Mutating a minibinder against a hemerythrin domain protein

The binder covers a helical face of a hemerythrin domain-containing protein from a Deltaproteobacteria bacterium. This surface is crowded with glutamates, with glutamines, lysines and a few nonpolar and aromatic side chains among them. All structures and binding effects here are computed, and none has been measured.

The target sequence: MPNAVQMIRQDHKKVKGLFRKFYQAKNNGAKKRIADQVIQELEVHTTLEEEIFYPAVQNELGDKEMIDEANKEHQQAKEIIQELKTLDSEDDQLKEQFAELVECIKHHVEEEESEMLPKAEESGMDLTDYGKQMSERKAELTGKTQTKTSKSKSGRKAKAKSKRRRSRRAA

The starting binder, 63 residues long: QEENFTDAEYERMFLRLAKKMLAGKEFAKFRIERMERLIQKASPERAKEMQKIFDKAIKILSQ

Folding the sequences together gives this model.
Amino acid sequence: MPNAVQMIRQDHKKVKGLFRKFYQAKNNGAKKRIADQVIQELEVHTTLEEEIFYPAVQNELGDKEMIDEANKEHQQAKEIIQELKTLDSEDDQLKEQFAELVECIKHHVEEEESEMLPKAEESGMDLTDYGKQMSERKAELTGKTQTKTSKSKSGRKAKAKSKRRRSRRAA
Amino acid sequence: QEENFTDAEYERMFLRLAKKMLAGKEFAKFRIERMERLIQKASPERAKEMQKIFDKAIKILSQ
């Protein structure tokens, strides 16, 4: 199971791979689908960082300026993402606006991997535990959009949870 | 690797960034670097025009 820094580096590598696939895609429909996948990956990734990793780094290292800059870069990416969401596969601007997102993310990743991630690795932070928290949160974010199959649950009473998931769910 | 863009596409990308630069009180460093790379990729004659626009925008933002 990857620790928090390994998860972040893995997400960065995945997104960079998707950038290459976007540029290699031969038709606009494929480009649009890849852009949408990149947006989804980035929105999950930034949520994990903002909810778990950045607060942990700030609490352990106290480097508020570094965290503020990272959050500013996230805001810049979110603005471009919102612009991209207004474009369909036939918009001439799709390729152009995606290239701007690529540059924004490359800049952010370079800053993060050269400074924040090494500092977190050297800090003594429990990166294994933070990685576990991030993995659990990631499953909630992606599992809820992709349902757990059968159904969502049930029993509005969380207390009965220790007793059993009712099979069936009666609701 | 970045997609190959036509000269018209490079110019449009550059002009859109210039407009964002002039509309925002703060202009992100990655956008400045992007504009510089777009000038480098343009033909010499287009690069001269783009450089003039870039220098003017930077001067305005510096006020």

The binder meets this face with an N-terminal loop and two helices. Every mutation is in the binder, and each mutant is built on and compared with the best design so far.

The first mutant is Glu3Thr + Lys20Met + Arg34Gly + Arg37Lys. Glu3 lies against the target's Tyr23, Lys20 forms salt bridges with its Glu83 and Glu100, and both arginines pair with its Glu103. With these changes, predicted affinity falls sharply, and no reliable binding pose emerges. Removing two positive charges that face acids could be responsible, as could a flexible glycine in mid-helix.

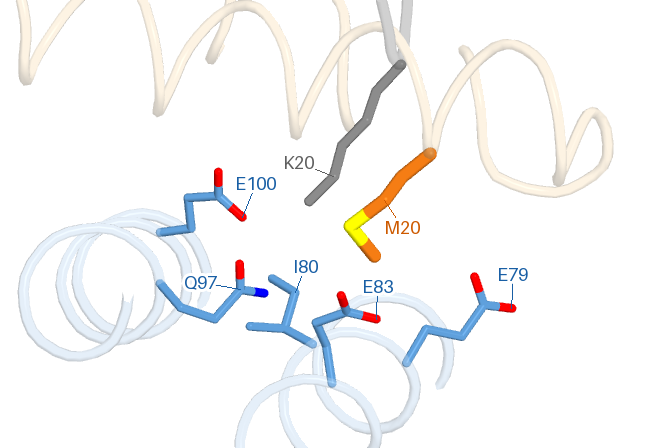
Lys20Met near the target's Glu83 and Glu100, with the old side chain gray, the new one orange and target residues blue. These views use one predicted model apiece and draw its polar contacts as dashes; some don't hold up in repeat predictions, and the text doesn't count them.

In Glu2Phe + Glu26Asp + Phe30His + Arg37Lys, Glu2 starts near the like charge of the target's Glu103, which Arg37 pairs with, and Glu26 grazes the target's Lys72. Phe30, on the second helix, nestles among the target's Gln76, Ile80, Glu100, Glu103, Cys104 and His107. Predicted affinity goes far down, and the pose is uncertain. Histidine is smaller and more polar than phenylalanine and may fill that hollow poorly.

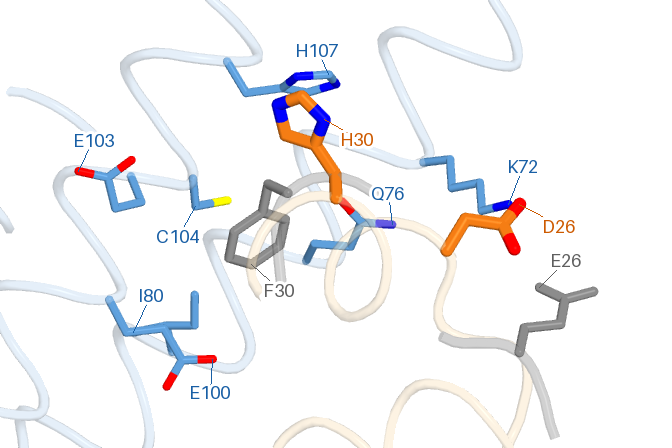
Phe30His and Glu26Asp overlaid on the earlier pose, with the target's Lys72, Gln76, Cys104 and His107.

Glu9Gln + Phe27Tyr + Arg31Gln changes Glu9, which pairs with the target's Lys95 but sits near its Glu96; Phe27, which has no lasting contact; and Arg31, which pairs with the target's Glu100. The set is expected to lower affinity. The model cannot place this binder with confidence, so blaming the removed salt bridges is only a guess.

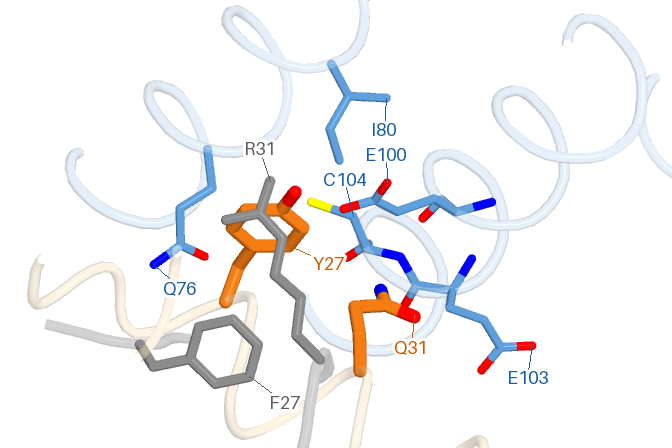
Phe27Tyr and Arg31Gln overlaid on the earlier pose, with the target's Gln76, Ile80 and Glu100.

Lys20Arg + Glu26Tyr + Phe30Arg alters the lysine between the target's Glu83 and Glu100, the glutamate by its Lys72, and the ring in the hollow. Computationally, this mutant binds far less favorably than the best design so far, with no settled pose. Despite the nearby acids, a charged arginine may be ill suited to lying against the target's Ile80 and Cys104.

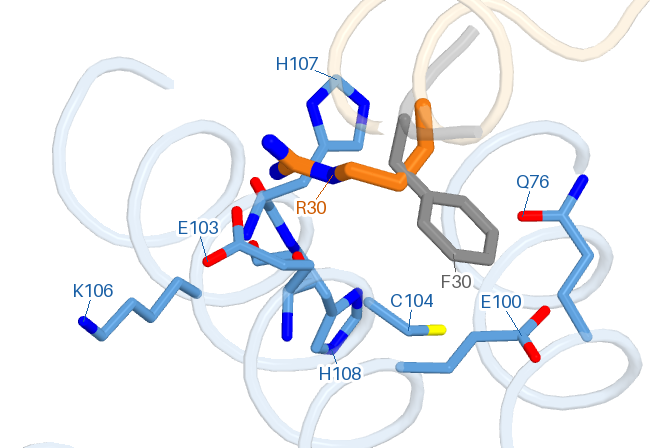
Phe30Arg overlaid on the earlier pose, among the target's Gln76, Glu100, Cys104 and His107.

Glu2Gln + Glu9Asp + Arg12Tyr + Phe30Leu involves the glutamates near the target's Glu103 and Lys95, an arginine paired with its Glu96, and the ring again. The predicted outcome is a large loss, without a dependable pose. Leucine is greasy but lacks a flat aromatic face, though losing Arg12's charge could matter just as much.

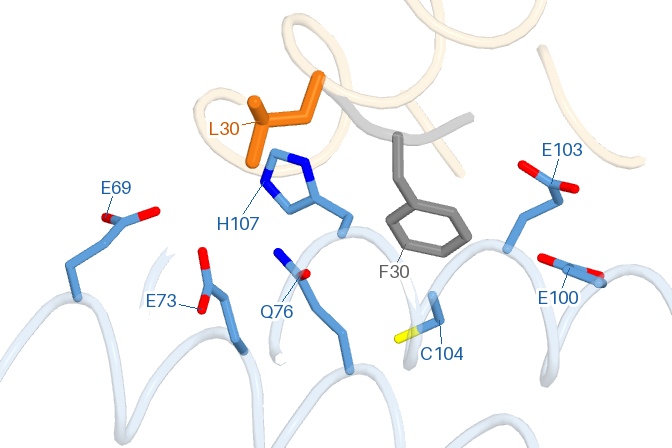
Phe30Leu overlaid on the earlier pose, with the target's Gln76, Glu103, Cys104 and His107.

Phe27Tyr + Arg34Leu combines the contact-free Phe27 with Arg34, which both leans on and pairs with the target's Glu103. Modelled affinity rises, and both mutations are carried forward. Tyr27 brushes the target's Gln76, while Leu34 still rests on Glu103. That salt bridge is evidently dispensable here, perhaps because leucine covers the glutamate's carbon stem and favors a helix.

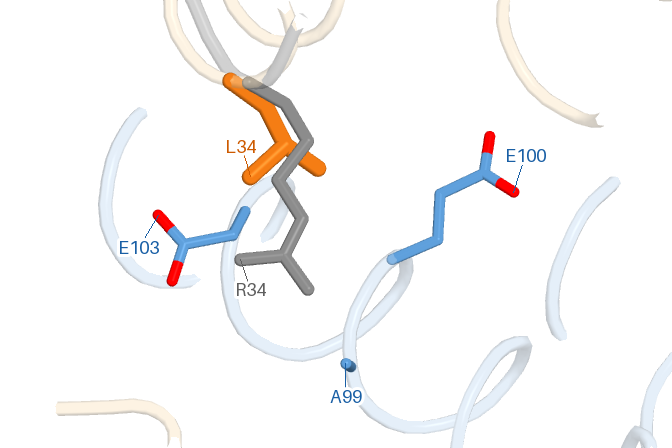
Arg34Leu beside the target's Ala99, Glu100 and Glu103.

In Lys25Glu + Phe30Val, Lys25 has no regular partner, and Phe30 occupies the hollow by the target's Cys104. Predicted affinity drops steeply, and no clear pose is found. Valine is probably too short for the space, and the charge reversal also makes the binder less complementary to an acidic surface.

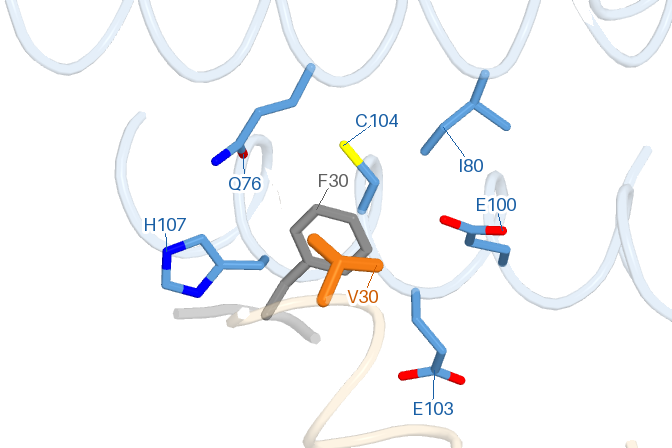
Phe30Val among the target's Gln76, Ile80, Cys104 and His107.

Gln1Tyr + Glu9Gln + Leu17Lys replaces a light touch on the target's Tyr23, the salt bridge to its Lys95, and a leucine resting on its Glu100. This combination is expected to weaken binding. Tyr1 now lies over the target's Ala99, Glu100 and Glu103, Gln9 meets its Glu96, and Lys17 pairs with Glu100. Meanwhile the binder's Lys20 loses Glu100, its Asn4 loses a backbone hydrogen bond to Lys95, and its Phe30 leaves Ile80. The new contacts seem to displace useful old ones.

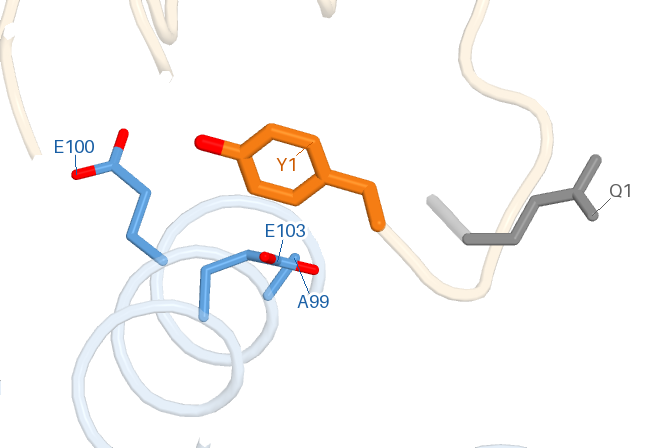
Gln1Tyr by the target's Ala99, Glu100 and Glu103, with the old binder overlaid on the new pose.

Arg12Val + Arg16Asp + Lys20Gln + Arg37Tyr changes the partners of the target's Glu96, Gln93 and Gln97, Glu83 and Glu100, and Glu103, respectively. In the model, it binds far less favorably and has no trustworthy pose. Stripping positive charges and adding an aspartate opposite so many glutamates is the likely cause.

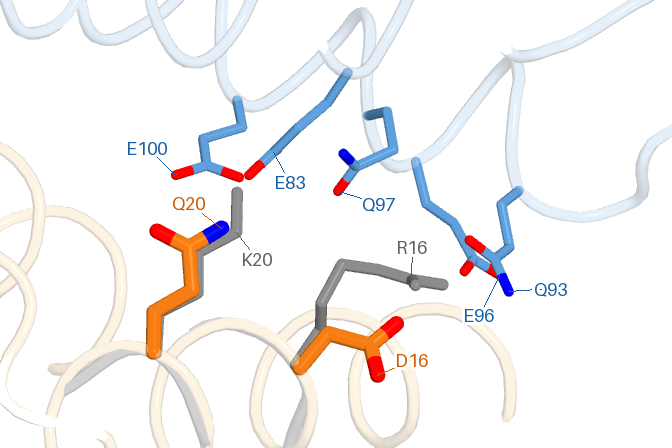
Arg16Asp and Lys20Gln overlaid on the earlier pose, with the target's Glu83, Gln93, Gln97 and Glu100.

In Phe5Gln + Arg16Thr, the loop's Phe5 starts against the target's Tyr23, Lys95 and Ala99, and Arg16 hydrogen-bonds to its Gln93 and Gln97. The computed result is a heavy loss, with the pose unresolved. Glutamine offers little nonpolar surface and threonine little reach, so either could contribute.

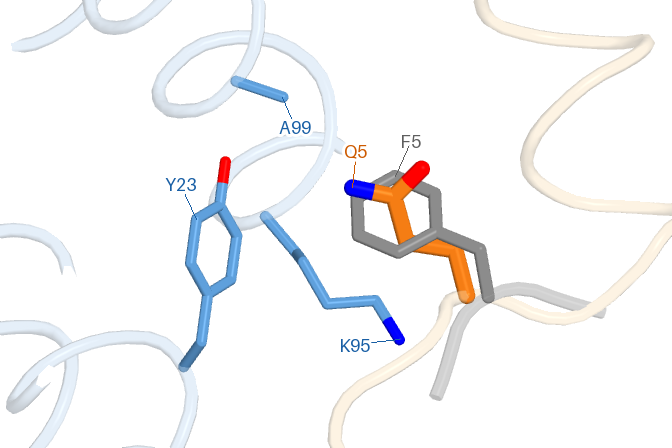
Phe5Gln overlaid on the earlier pose, with the target's Tyr23, Lys95 and Ala99.

Glu9Gln + Glu26Gly + Arg31Gln + Arg37Lys changes the residues facing the target's Lys95, Lys72, Glu100 and Glu103, in that order. Predicted affinity rises, and all four are kept. Gln9 hydrogen-bonds to the target's Glu96, plausibly replacing a repulsion, and Lys37 preserves the salt bridge. Gly26 and Gln31 make no firm contact, while the binder's Leu34 takes over packing on Glu100 from its Phe30. Three of these mutations appeared in losing mutants, so context matters.

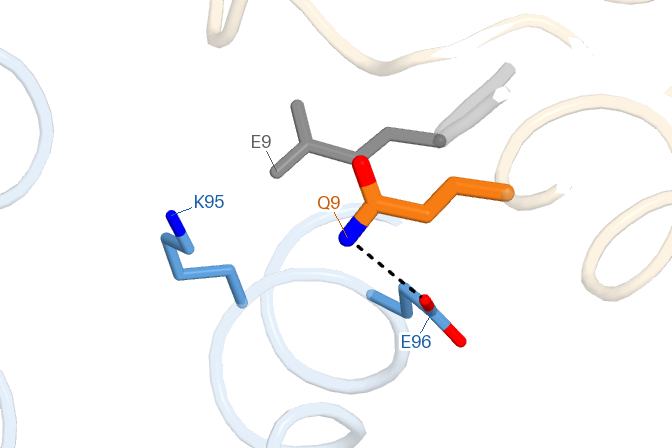
Glu9Gln beside the target's Lys95 and Glu96.

Glu33Asp shortens a side chain that only skims the target's His107. Predicted affinity stays about the same, and the mutation is not kept. Asp33 skims the same histidine, suggesting that neither acid contributes much.

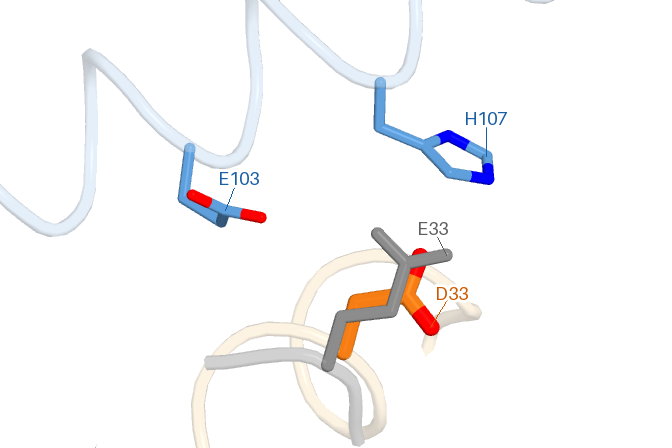
Glu33Asp near the target's Glu103 and His107.

Gln9Asn + Lys29Asn shortens the hydrogen-bond partner of the target's Glu96 and a lysine lying on its His107. The pair is expected to lower affinity greatly. Asn9 keeps its contacts, but Asn29 hardly reaches His107, and the binder's Glu2 loses a backbone hydrogen bond to the target's Tyr23. Lost reach and charge at position 29 may be to blame, along with asparagine's poor fit in helices.

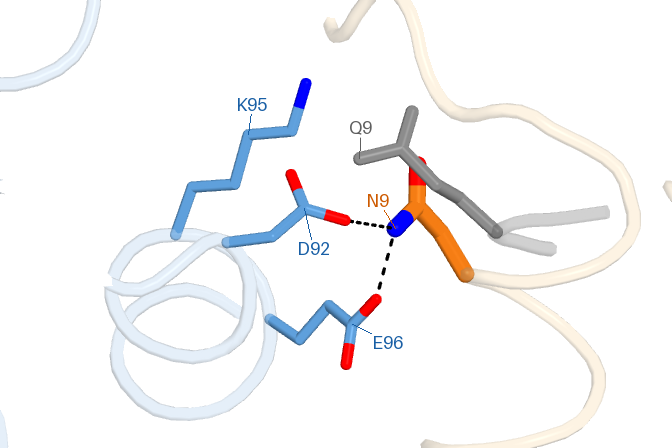
Gln9Asn near the target's Asp92, Lys95 and Glu96.

In Leu17Ser + Ala18Val + Glu33Phe, Leu17 rests on the target's Glu100, Ala18 has no partner, and Glu33 skims the target's His107. Computationally, this mutant binds more favorably, and it becomes the best design so far. Ser17 and Val18 make no lasting contact, but Phe33 packs against His107. The binder's Gly26 and Tyr27 also gain hydrogen bonds to the target's Glu79 and Glu69, respectively, as the loop loosens from its Tyr23. Ring-on-ring contact is a plausible contributor, though it is not tested alone.

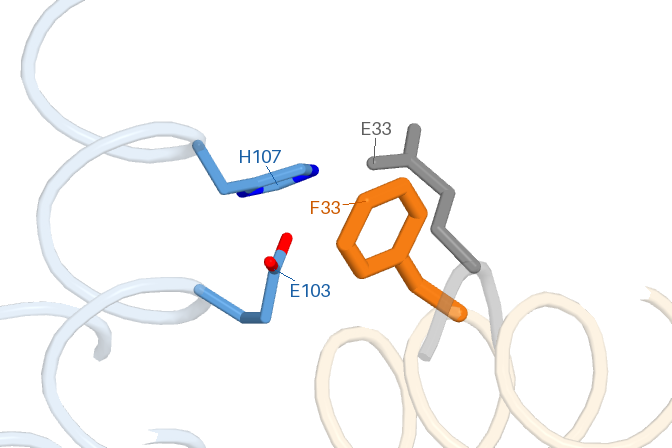
Glu33Phe beside the target's Glu103 and His107.

Lys29Arg swaps a lysine that now bridges the target's Glu69 and Glu111. The predicted outcome is essentially no change, so lysine stays. Arg29 lies along Glu69 and pairs with it but gives up Glu111, apparently an even trade.

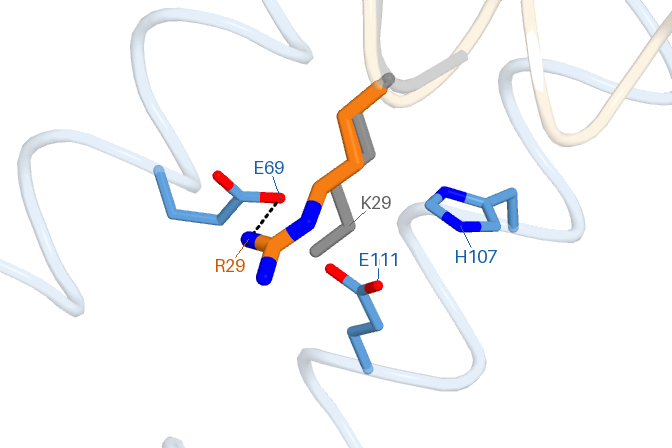
Lys29Arg with the target's Glu69, His107 and Glu111.

Phe5Gln, on its own, replaces a ring now resting on the target's Lys95, Glu96 and Ala99. Modelled affinity falls sharply. Gln5 hydrogen-bonds to the Lys95 backbone, but the ring's packing is gone, and the binder's Arg16 and Gly26 lose contacts with the target's Gln97 and Glu79. The phenylalanine appears to anchor the loop in a way a hydrogen bond cannot.

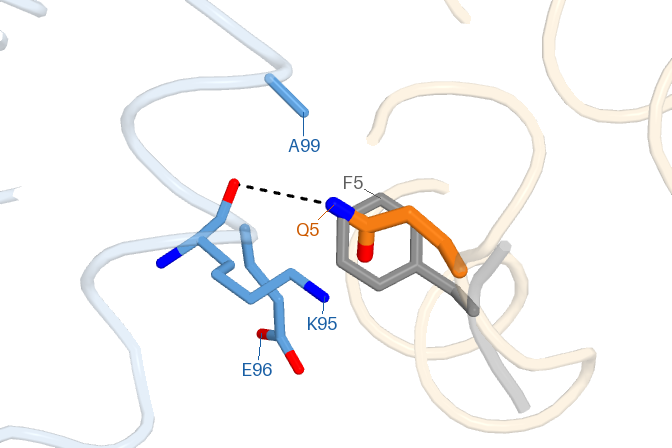
Phe5Gln with the target's Lys95, Glu96 and Ala99.

Gly24Asn changes a residue in the turn between the binder's first two helices, with no steady hold on the target. Predicted affinity goes up substantially, and the mutation is kept. Asn24 has no steady contact either. The binder's Tyr27 gains packing on the target's Gln75 and a hydrogen bond to its Glu79, and the binder's Glu3 meets Lys95, while its Arg16 lets go of Glu83 and Gln97. The effect seems indirect: asparagine suits turns and may position the second helix better.

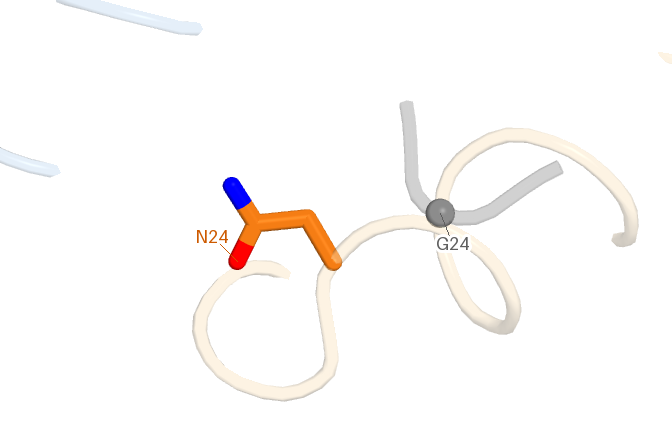
Gly24Asn, with no target residue close enough to be drawn.

That mutant is the best design overall, with a confidently modelled interface and far better predicted binding than the start.

Its sequence: QEENFTDAQYERMFLRSVKKMLANKGYAKFQIFLMEKLIQKASPERAKEMQKIFDKAIKILSQ

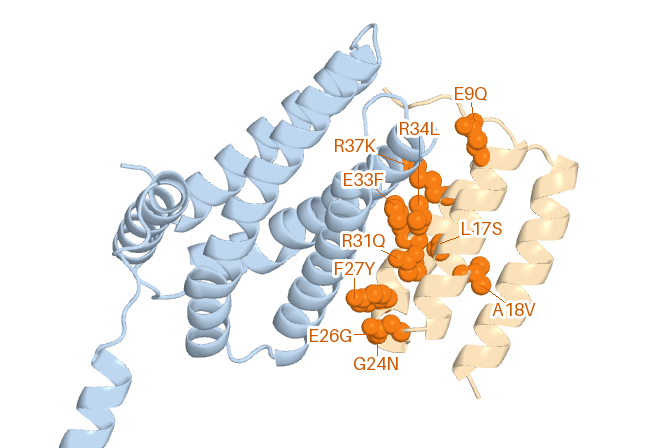
The final complex, with the target pale blue, the binder pale orange and the side chains that differ from the start as orange spheres.

The predictions favor aromatic anchors on this target. The binder's Phe5 covers the target's Lys95, Glu96 and Ala99, and its Phe30 sits among Gln76, Glu103, Cys104 and His107. Every mutant lacking either ring fares far worse, though only Phe5 is tested alone. From combined changes, the model also favors Tyr27 against the target's Gln75, Gln76 and Glu79, Phe33 against its His107, and Leu34 over its Glu100 and Glu103.

Around these, the predictions favor long, positive side chains: binder position 12 for the target's Glu96, 16 and 20 for its Glu100, 29 for its Glu69 and Glu111, and 37 for its Glu103. Neutral glutamines serve at binder positions 9 and 31, and asparagine in the turn at 24. The changes to avoid, by these predictions, are replacing the anchor rings, stripping positive charge from the first helix, and adding contacts that displace existing ones.